Reading a minibinder's interface with glutamyl-tRNA amidotransferase

The surface this binder covers is mostly helical. It offers exposed leucines, a serine and a threonine, bordered by charged side chains and ending in a short loop. It belongs to a glutamyl-tRNA amidotransferase sequence from Bacteroidota, and the 68-residue minibinder lays two helices against it. All structures and binding outcomes here are computed, and none has been checked by experiment.

Target sequence: MSLEERINNDIKAAMMAKEKVRLEALRAIKSAILLAKTDGEHKDSLSAEVEMKILQKQYKQRKDAADQYISAGRQELADKELEEAKFIEEYLPKMMSDEELTAELKKIIEQVGAKAPSDMGKVMGVATKALAGKADGKAISEKVKSLLA

Starting binder: MITRRQFRRLIEALLAMANALPDERAAEAIYRAAEELADARERGDGRLFRRLFRRYERLVRRFRRARQ

Predicted complex (target, then binder):
Amino acid sequence: MSLEERINNDIKAAMMAKEKVRLEALRAIKSAILLAKTDGEHKDSLSAEVEMKILQKQYKQRKDAADQYISAGRQELADKELEEAKFIEEYLPKMMSDEELTAELKKIIEQVGAKAPSDMGKVMGVATKALAGKADGKAISEKVKSLLA
Amino acid sequence: MITRRQFRRLIEALLAMANALPDERAAEAIYRAAEELADARERGDGRLFRRLFRRYERLVRRFRRARQ
């Protein structure tokens, strides 16, 4: 099920359940998806990378707004932003543990026949694609460097 | 005929309209309209896209005039 289909289904559910804060978060995601489509070709669906960036941006905006409200002494407004952020976070992939990341990267290194640090580009090309949204890009690169050393 | 910029502007106007509506069901109808328009463009259904574009352009104009 695509992110867009999942969002549409969850909007219907939130409306039926009268979950106002969840609905607001979901509509923000849907709005961002619709706007992103205005930049693409007629027949192209959004890539998983673009969808991930949309979710991460929506999440960060709420966290930043909450921080600003807290510093201004407006905890009740911050709490609303944090609640929206929690609903958005449900659509972000769970991040891999260090052990899971290491195991997966070892498989990728073996698959591409990487044996030395000079092969890092080959590994990174496969790893960033395979692990998009499951691990931070910095974490991937640091672990690959460690494994090929 | 209908440019990417015109499409983007109409989507933005529909989303702003939905955000301004206090009625949740009315707002949802406008979100669905924006989705319908984008889907027609994505599928390459030019006839439907142009029809929906003109329909929703008129809707936005009426909404804006009603607020003046």

Every swap is made in the binder. Each variant is compared with the parent sequence, meaning the best design up to that point.

1. Binder Glu24, in the second helix, rests against target Leu23 and makes a backbone hydrogen bond with target Arg27. Does Glu24His confer improved predicted recognition of the target? No, recognition worsens, and the swap is dropped. The variant cannot be placed reliably, so its contacts are unknown. One plausible cause is the loss of a negative charge beside the target's arginine.

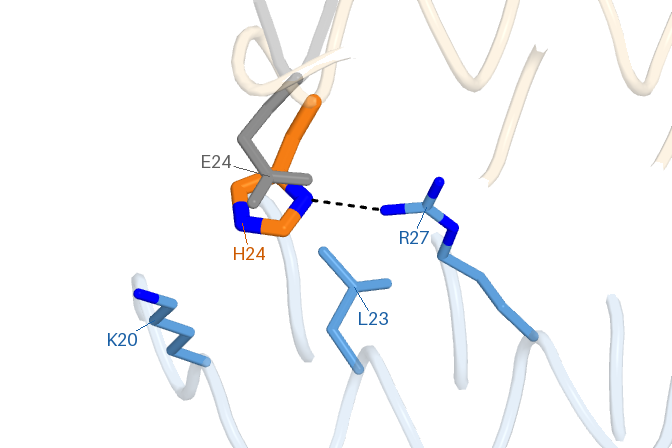
Glu24His near target Lys20, Leu23 and Arg27, with the old side chain in gray, the new one in orange and target residues in blue. The close-ups each come from a single predicted structure, whose polar contacts are dashed; the text counts only contacts that most of the models share.

2. Binder Arg9, in the first helix, has no lasting contact with the target, while Glu42, in the second, forms a salt bridge with target Lys37 and leans on target His42. Is predicted binding enhanced by Arg9Glu/Glu42Ser? Yes, it is enhanced, and both swaps enter the parent sequence. Glu9 stays out of contact, and Ser42 lies against target Lys43. A small polar residue may suit this loop, but the contacts do not explain the gain, and neither swap can be credited alone.

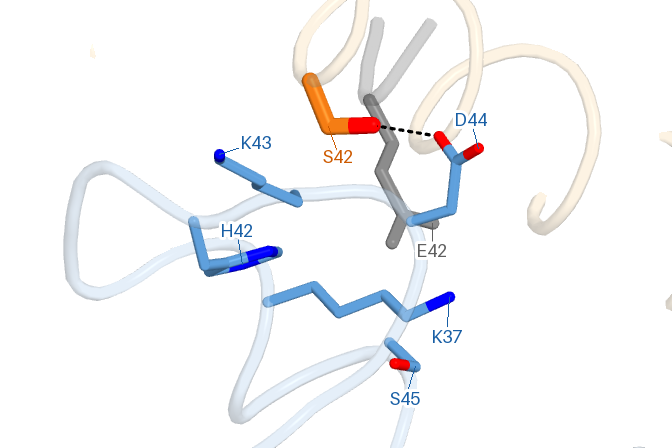
Glu42Ser with target Lys37, His42, Lys43, Asp44 and Ser45.

3. Binder Ala38, in the second helix, only grazes target Leu34 and Lys37. Is Ala38Ile predicted to bind more tightly than the parent sequence? Yes, more tightly, and it is carried forward. Ile38 packs against both residues, probably filling space that a methyl group leaves empty between the leucine and the hydrocarbon stem of the lysine. Binder Tyr31 also gains a hydrogen bond to target Ser31, while binder Ile11 loses contact with target Leu34 and binder Glu35 loses its hydrogen bond to target Asn8.

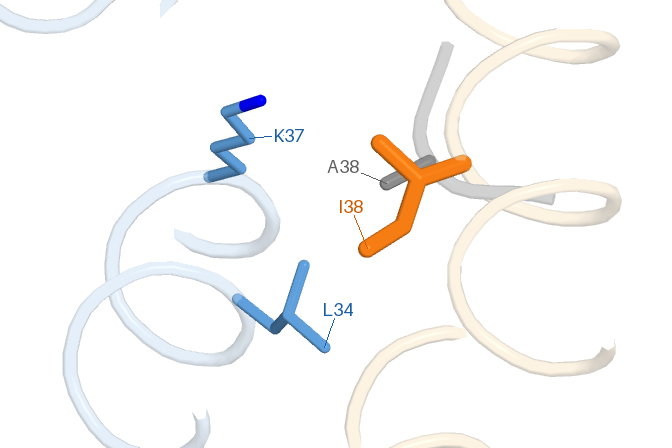
Ala38Ile with target Leu34 and Lys37.

4. Binder Arg8 touches target Thr38 and pairs with target Asp39, while Tyr31 lies on target Arg27 and Lys30 and hydrogen-bonds to target Ser31. Glu24 and Ile38 sit as described above. Is it true that Arg8Gln/Glu24Arg/Tyr31Arg/Ile38Tyr would leave predicted binding unaffected? No, it drops sharply, and the parent sequence stands. No dependable binding mode emerges. Two new arginines beside a positive patch could be repelled, glutamine cannot form a salt bridge, and tyrosine may be too bulky at 38, but these effects cannot be separated.

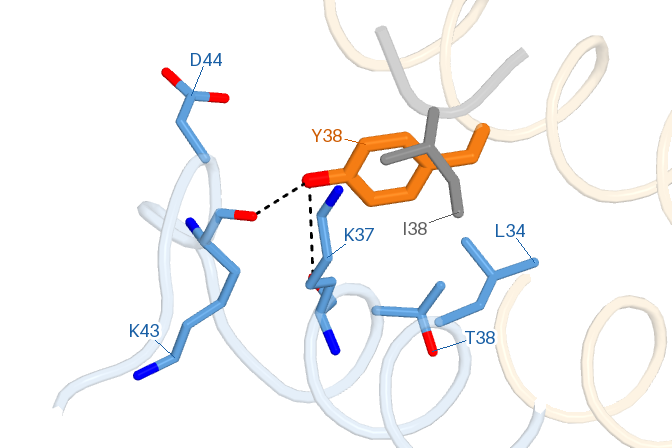
Ile38Tyr with target Leu34, Lys37, Thr38, Lys43 and Asp44.

5. Binder Leu15, in the first helix, covers target Ser31, Leu34 and Leu35, and Tyr31 spans target Arg27, Lys30 and Ser31. Does Leu15Ala/Tyr31Glu improve modelled recognition? No, it worsens greatly, and the pair is discarded. Ala15 reaches only target Ser31. Glu31 forms a salt bridge with target Arg27, but binder Glu28 loses its own, and binder Glu35 stops packing against target Lys30 and Leu34. Removing two large side chains with nothing nonpolar in their place probably leaves the center underpacked.

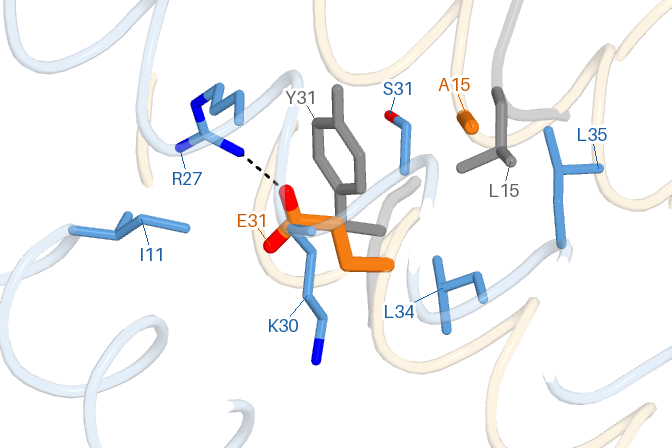
Tyr31Glu and Leu15Ala with target Ile11, Arg27, Lys30, Ser31, Leu34 and Leu35.

6. Binder Arg8, in the first helix, rests on target Thr38 and forms a salt bridge with target Asp39. Is binding expected to be enhanced by Arg8Lys? No, it is essentially unaltered, so arginine stays. Lys8 keeps both interactions, suggesting that either long, positive side chain can serve here.

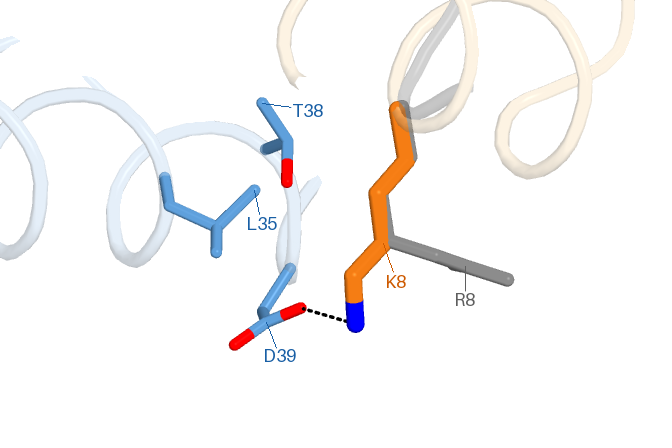
Arg8Lys with target Leu35, Thr38 and Asp39.

7. Binder Leu15 meets target Ser31, Leu34 and Leu35, while the hydroxyl-bearing Tyr31 hydrogen-bonds to that serine and lies on target Arg27 and Lys30. Does Leu15Phe/Tyr31Phe bind more tightly than the parent sequence in the model? No, less tightly, and it is set aside. Phe15 keeps the leucine's partners, and Phe31 touches target Arg27, Lys30 and Ser31 without the hydrogen bond. Two rings may crowd one another around the serine, although neither swap is tested alone.

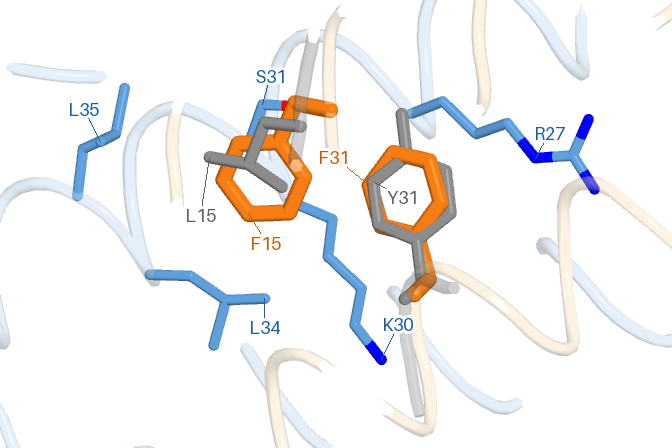
Tyr31Phe and Leu15Phe with target Arg27, Lys30, Ser31, Leu34 and Leu35.

8. Along the binder's second helix, Ala27 brushes target Arg27, and Glu28 pairs with that arginine and touches target Met15. Glu35 pairs with target Lys30 and touches target Leu34 but sits near the like-charged target Glu4, while Ser42 hydrogen-bonds to the backbone of target His42. Would Ala27Lys/Glu28Ala/Glu35Gln/Ser42Ala leave predicted binding unaffected? Yes, essentially unaffected, and the parent sequence is retained. Lys27 rests on target Arg27 and Ala42 on target Asp44, while Ala28 and Gln35 make only glancing contacts. Two salt bridges vanish, possibly offset by relief of the repulsion and by a new bridge from binder Glu24 to target Arg27.

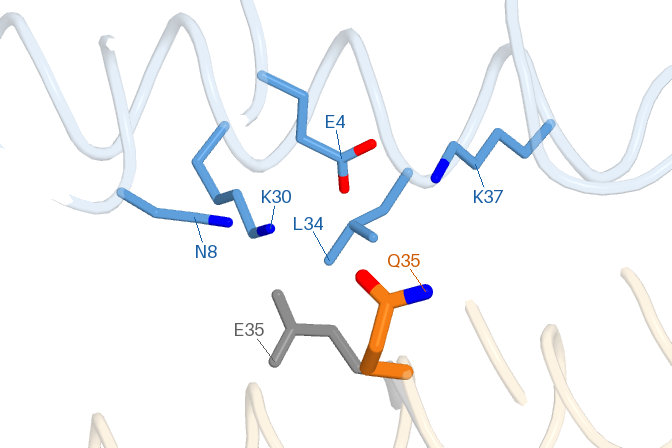
Glu35Gln with target Glu4, Asn8, Lys30, Leu34 and Lys37.

9. Binder Leu15 lies over target Ser31, Leu34 and Leu35, and Glu24 beside target Leu23 and Arg27. Does Leu15Ile/Glu24Arg confer better predicted recognition? No, recognition becomes much worse, and neither swap is kept. Ile15 retains the same partners, whereas Arg24 settles on target Met15 and Leu23 and loses the backbone bond to target Arg27. Charge reversal near that arginine is the likelier cause, though isoleucine's branched shape may contribute.

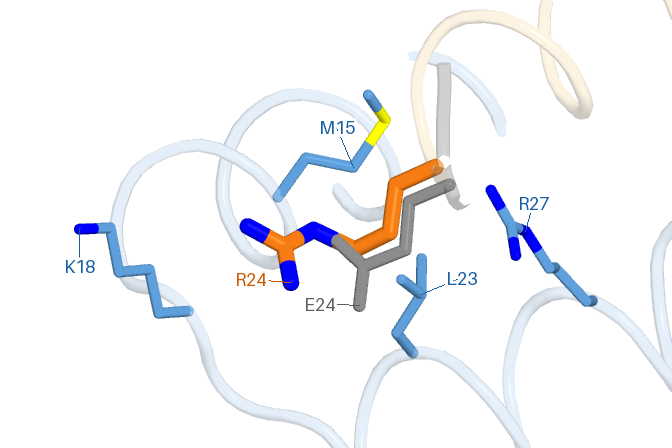
Glu24Arg with target Met15, Lys18, Leu23 and Arg27.

10. Binder Phe7, in the first helix, sits on target Thr38, and Tyr31 on target Arg27, Lys30 and Ser31. Is modelled binding enhanced by Phe7Glu/Tyr31Arg? No, it is greatly diminished, and the variant is rejected. Its position on the target is too uncertain for contacts to be read. Both aromatic rings give way to charges, presumably sacrificing packing while bringing an arginine toward the target's positive residues.

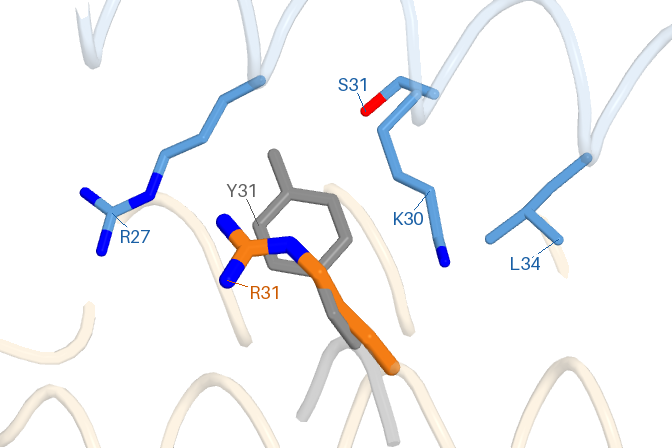
Tyr31Arg with target Arg27, Lys30, Ser31 and Leu34.

11. Binder Phe7 contacts target Thr38, and Arg41, in the second helix, contacts target His42. Is Phe7Asn/Arg41Phe expected to bind more tightly than the parent sequence? No, less tightly, so nothing is carried forward. Neither new residue holds a stable contact. Binder Ile38 now reaches target Thr38, but binder Arg8 no longer packs against it. Asparagine may be too short and polar to replace the ring, though the loss at 41 could matter too.

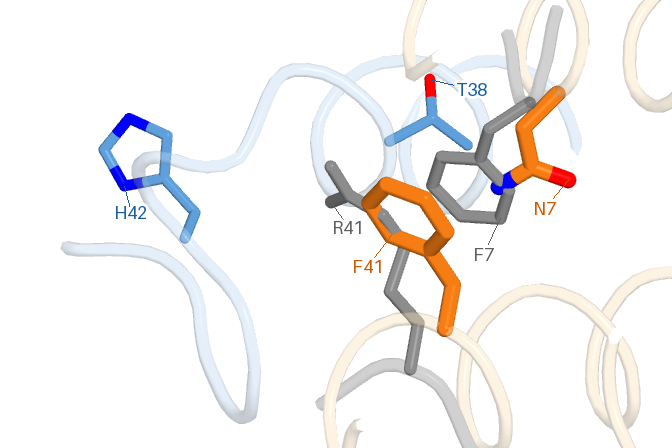
Arg41Phe and Phe7Asn with target Thr38 and His42.

12. Binder Tyr31 covers target Arg27 and Lys30 and bonds to target Ser31, while Ser42 bonds to the backbone of target His42. Is it true that Tyr31Glu/Ser42Asn would leave computed binding unaffected? No, it drops, and the parent sequence remains. Asn42 only skims target Lys37, His42 and Lys43. As in variant 5, Glu31 pairs with target Arg27 while binder Glu28 loses that pairing. The glutamate therefore seems to relocate a salt bridge at the cost of the ring's broad contact.

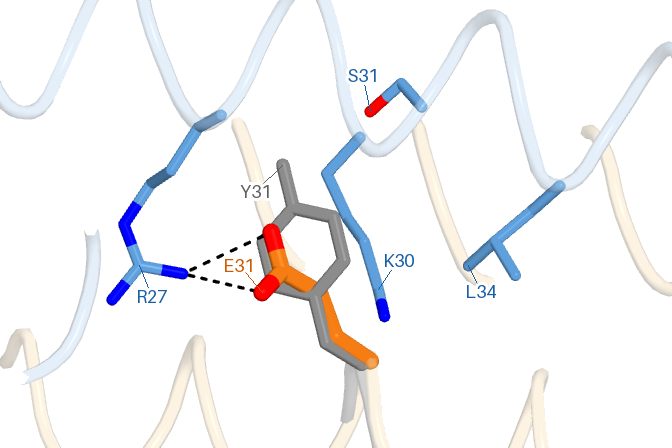
Tyr31Glu with target Arg27, Lys30, Ser31 and Leu34.

13. Binder Glu12, in the first helix, leans on target Leu35. Does Glu12Phe improve predicted recognition? No, recognition is about the same, and glutamate stays. Phe12 touches the same leucine and gains no other partner. The position is probably too exposed for extra hydrophobic bulk to pay off.

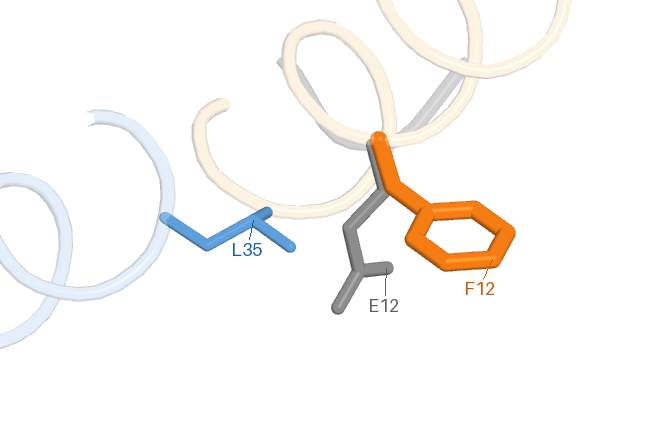
Glu12Phe with target Leu35.

14. Binder Phe7 and Arg8 both touch target Thr38, with Arg8 also pairing with target Asp39. Leu15 covers target Ser31, Leu34 and Leu35, and Glu24 meets target Leu23 and Arg27. Is predicted binding enhanced by Phe7Tyr/Arg8Lys/Leu15Val/Glu24Ile? No, it is much diminished, and the set is discarded. Tyr7 keeps its contact and Lys8 its salt bridge, but Val15 misses target Leu35 and Ile24 touches only target Met15. Binder Glu28 loses its bridge to target Arg27, and binder Tyr31 its hydrogen bond. Since Arg8Lys alone is neutral, weakened pairing around the target's arginine is a reasonable suspect.

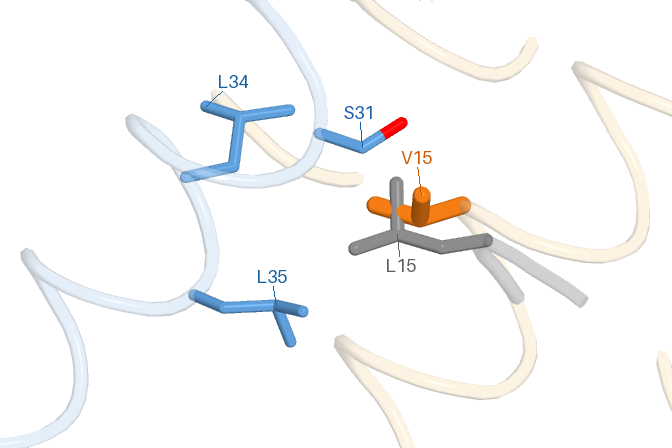
Leu15Val with target Ser31, Leu34 and Leu35.

15. Binder Phe7 rests on target Thr38, while Glu24 touches target Leu23 and makes its backbone bond with target Arg27. Is Phe7Tyr/Glu24Asp predicted to bind more tightly than the parent sequence? Yes, more tightly, and both swaps are adopted. Tyr7 stays on target Thr38, which binder Ile38 now also reaches. Asp24 keeps the backbone bond and adds a salt bridge to the same arginine. The shorter acid may place its charge better, though tyrosine could share the credit.

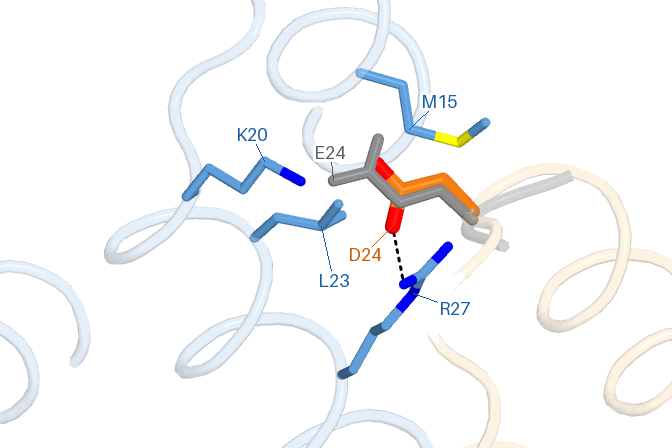
Glu24Asp with target Met15, Lys20, Leu23 and Arg27.

16. In the binder's first helix, Ile11 touches target Thr38, Leu15 covers target Ser31, Leu34 and Leu35, and Asn19 just brushes the serine. In the second, Tyr31 bonds to that serine and lies on target Arg27 and Lys30. Would Ile11Val/Leu15Ala/Asn19Leu/Tyr31Phe leave predicted binding unaffected? No, it rises, and this becomes the parent sequence. Ala15 contacts only target Ser31, but Val11 and Phe31 both gain target Leu34, and Leu19 packs against target Arg27 and Ser31. Leu15Ala and Tyr31Phe each appear earlier in weaker variants, so context seems to matter. Here neighboring nonpolar side chains probably make up for the smaller residue at 15.

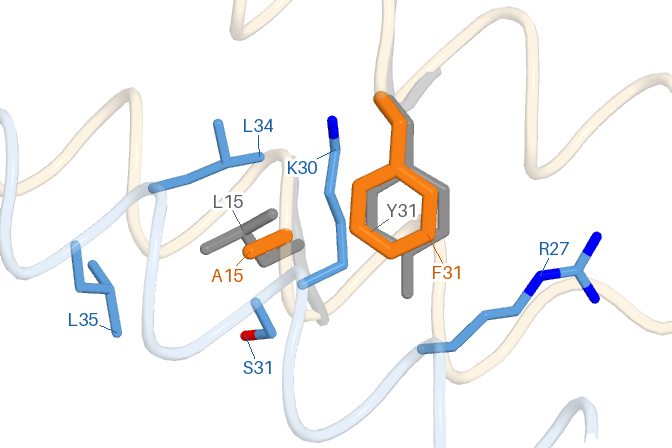
Tyr31Phe and Leu15Ala with target Arg27, Lys30, Ser31, Leu34 and Leu35.

Variant 16 is the best design overall, with a confidently modelled interface and far better predicted binding than the start. It carries Phe7Tyr/Arg9Glu/Ile11Val/Leu15Ala/Asn19Leu/Glu24Asp/Tyr31Phe/Ala38Ile/Glu42Ser.

Final binder: MITRRQYRELVEALAAMALALPDDRAAEAIFRAAEELIDARSRGDGRLFRRLFRRYERLVRRFRRARQ

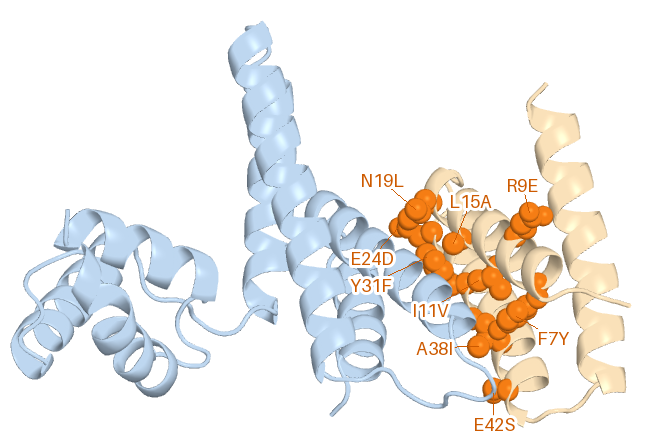
The final complex, with the target in pale blue, the binder in pale orange and side chains that differ from the start as orange spheres.

The predictions favor continuous nonpolar packing along the target helix from Arg27 to Thr38. In the binder, this means an aromatic ring at 31, isoleucine at 38, and side chains at 11, 15 and 19 sized to fit together. Ala38Ile is the only gain traced to a single swap. An aromatic residue at binder position 7 covers target Thr38, while position 8 accepts arginine or lysine and position 12 accepts glutamate or phenylalanine.

The predictions also favor an acid at binder position 24, facing target Arg27, with aspartate in the best design. Binder Glu28 and Glu35 add salt bridges to target Arg27 and Lys30, but seem more replaceable. The changes to avoid, inferred mostly from combined swaps, are removing the acid at 24, putting either charge at 31, replacing the ring at 7 with a small polar or acidic side chain, and shrinking the central side chains without restoring packing nearby.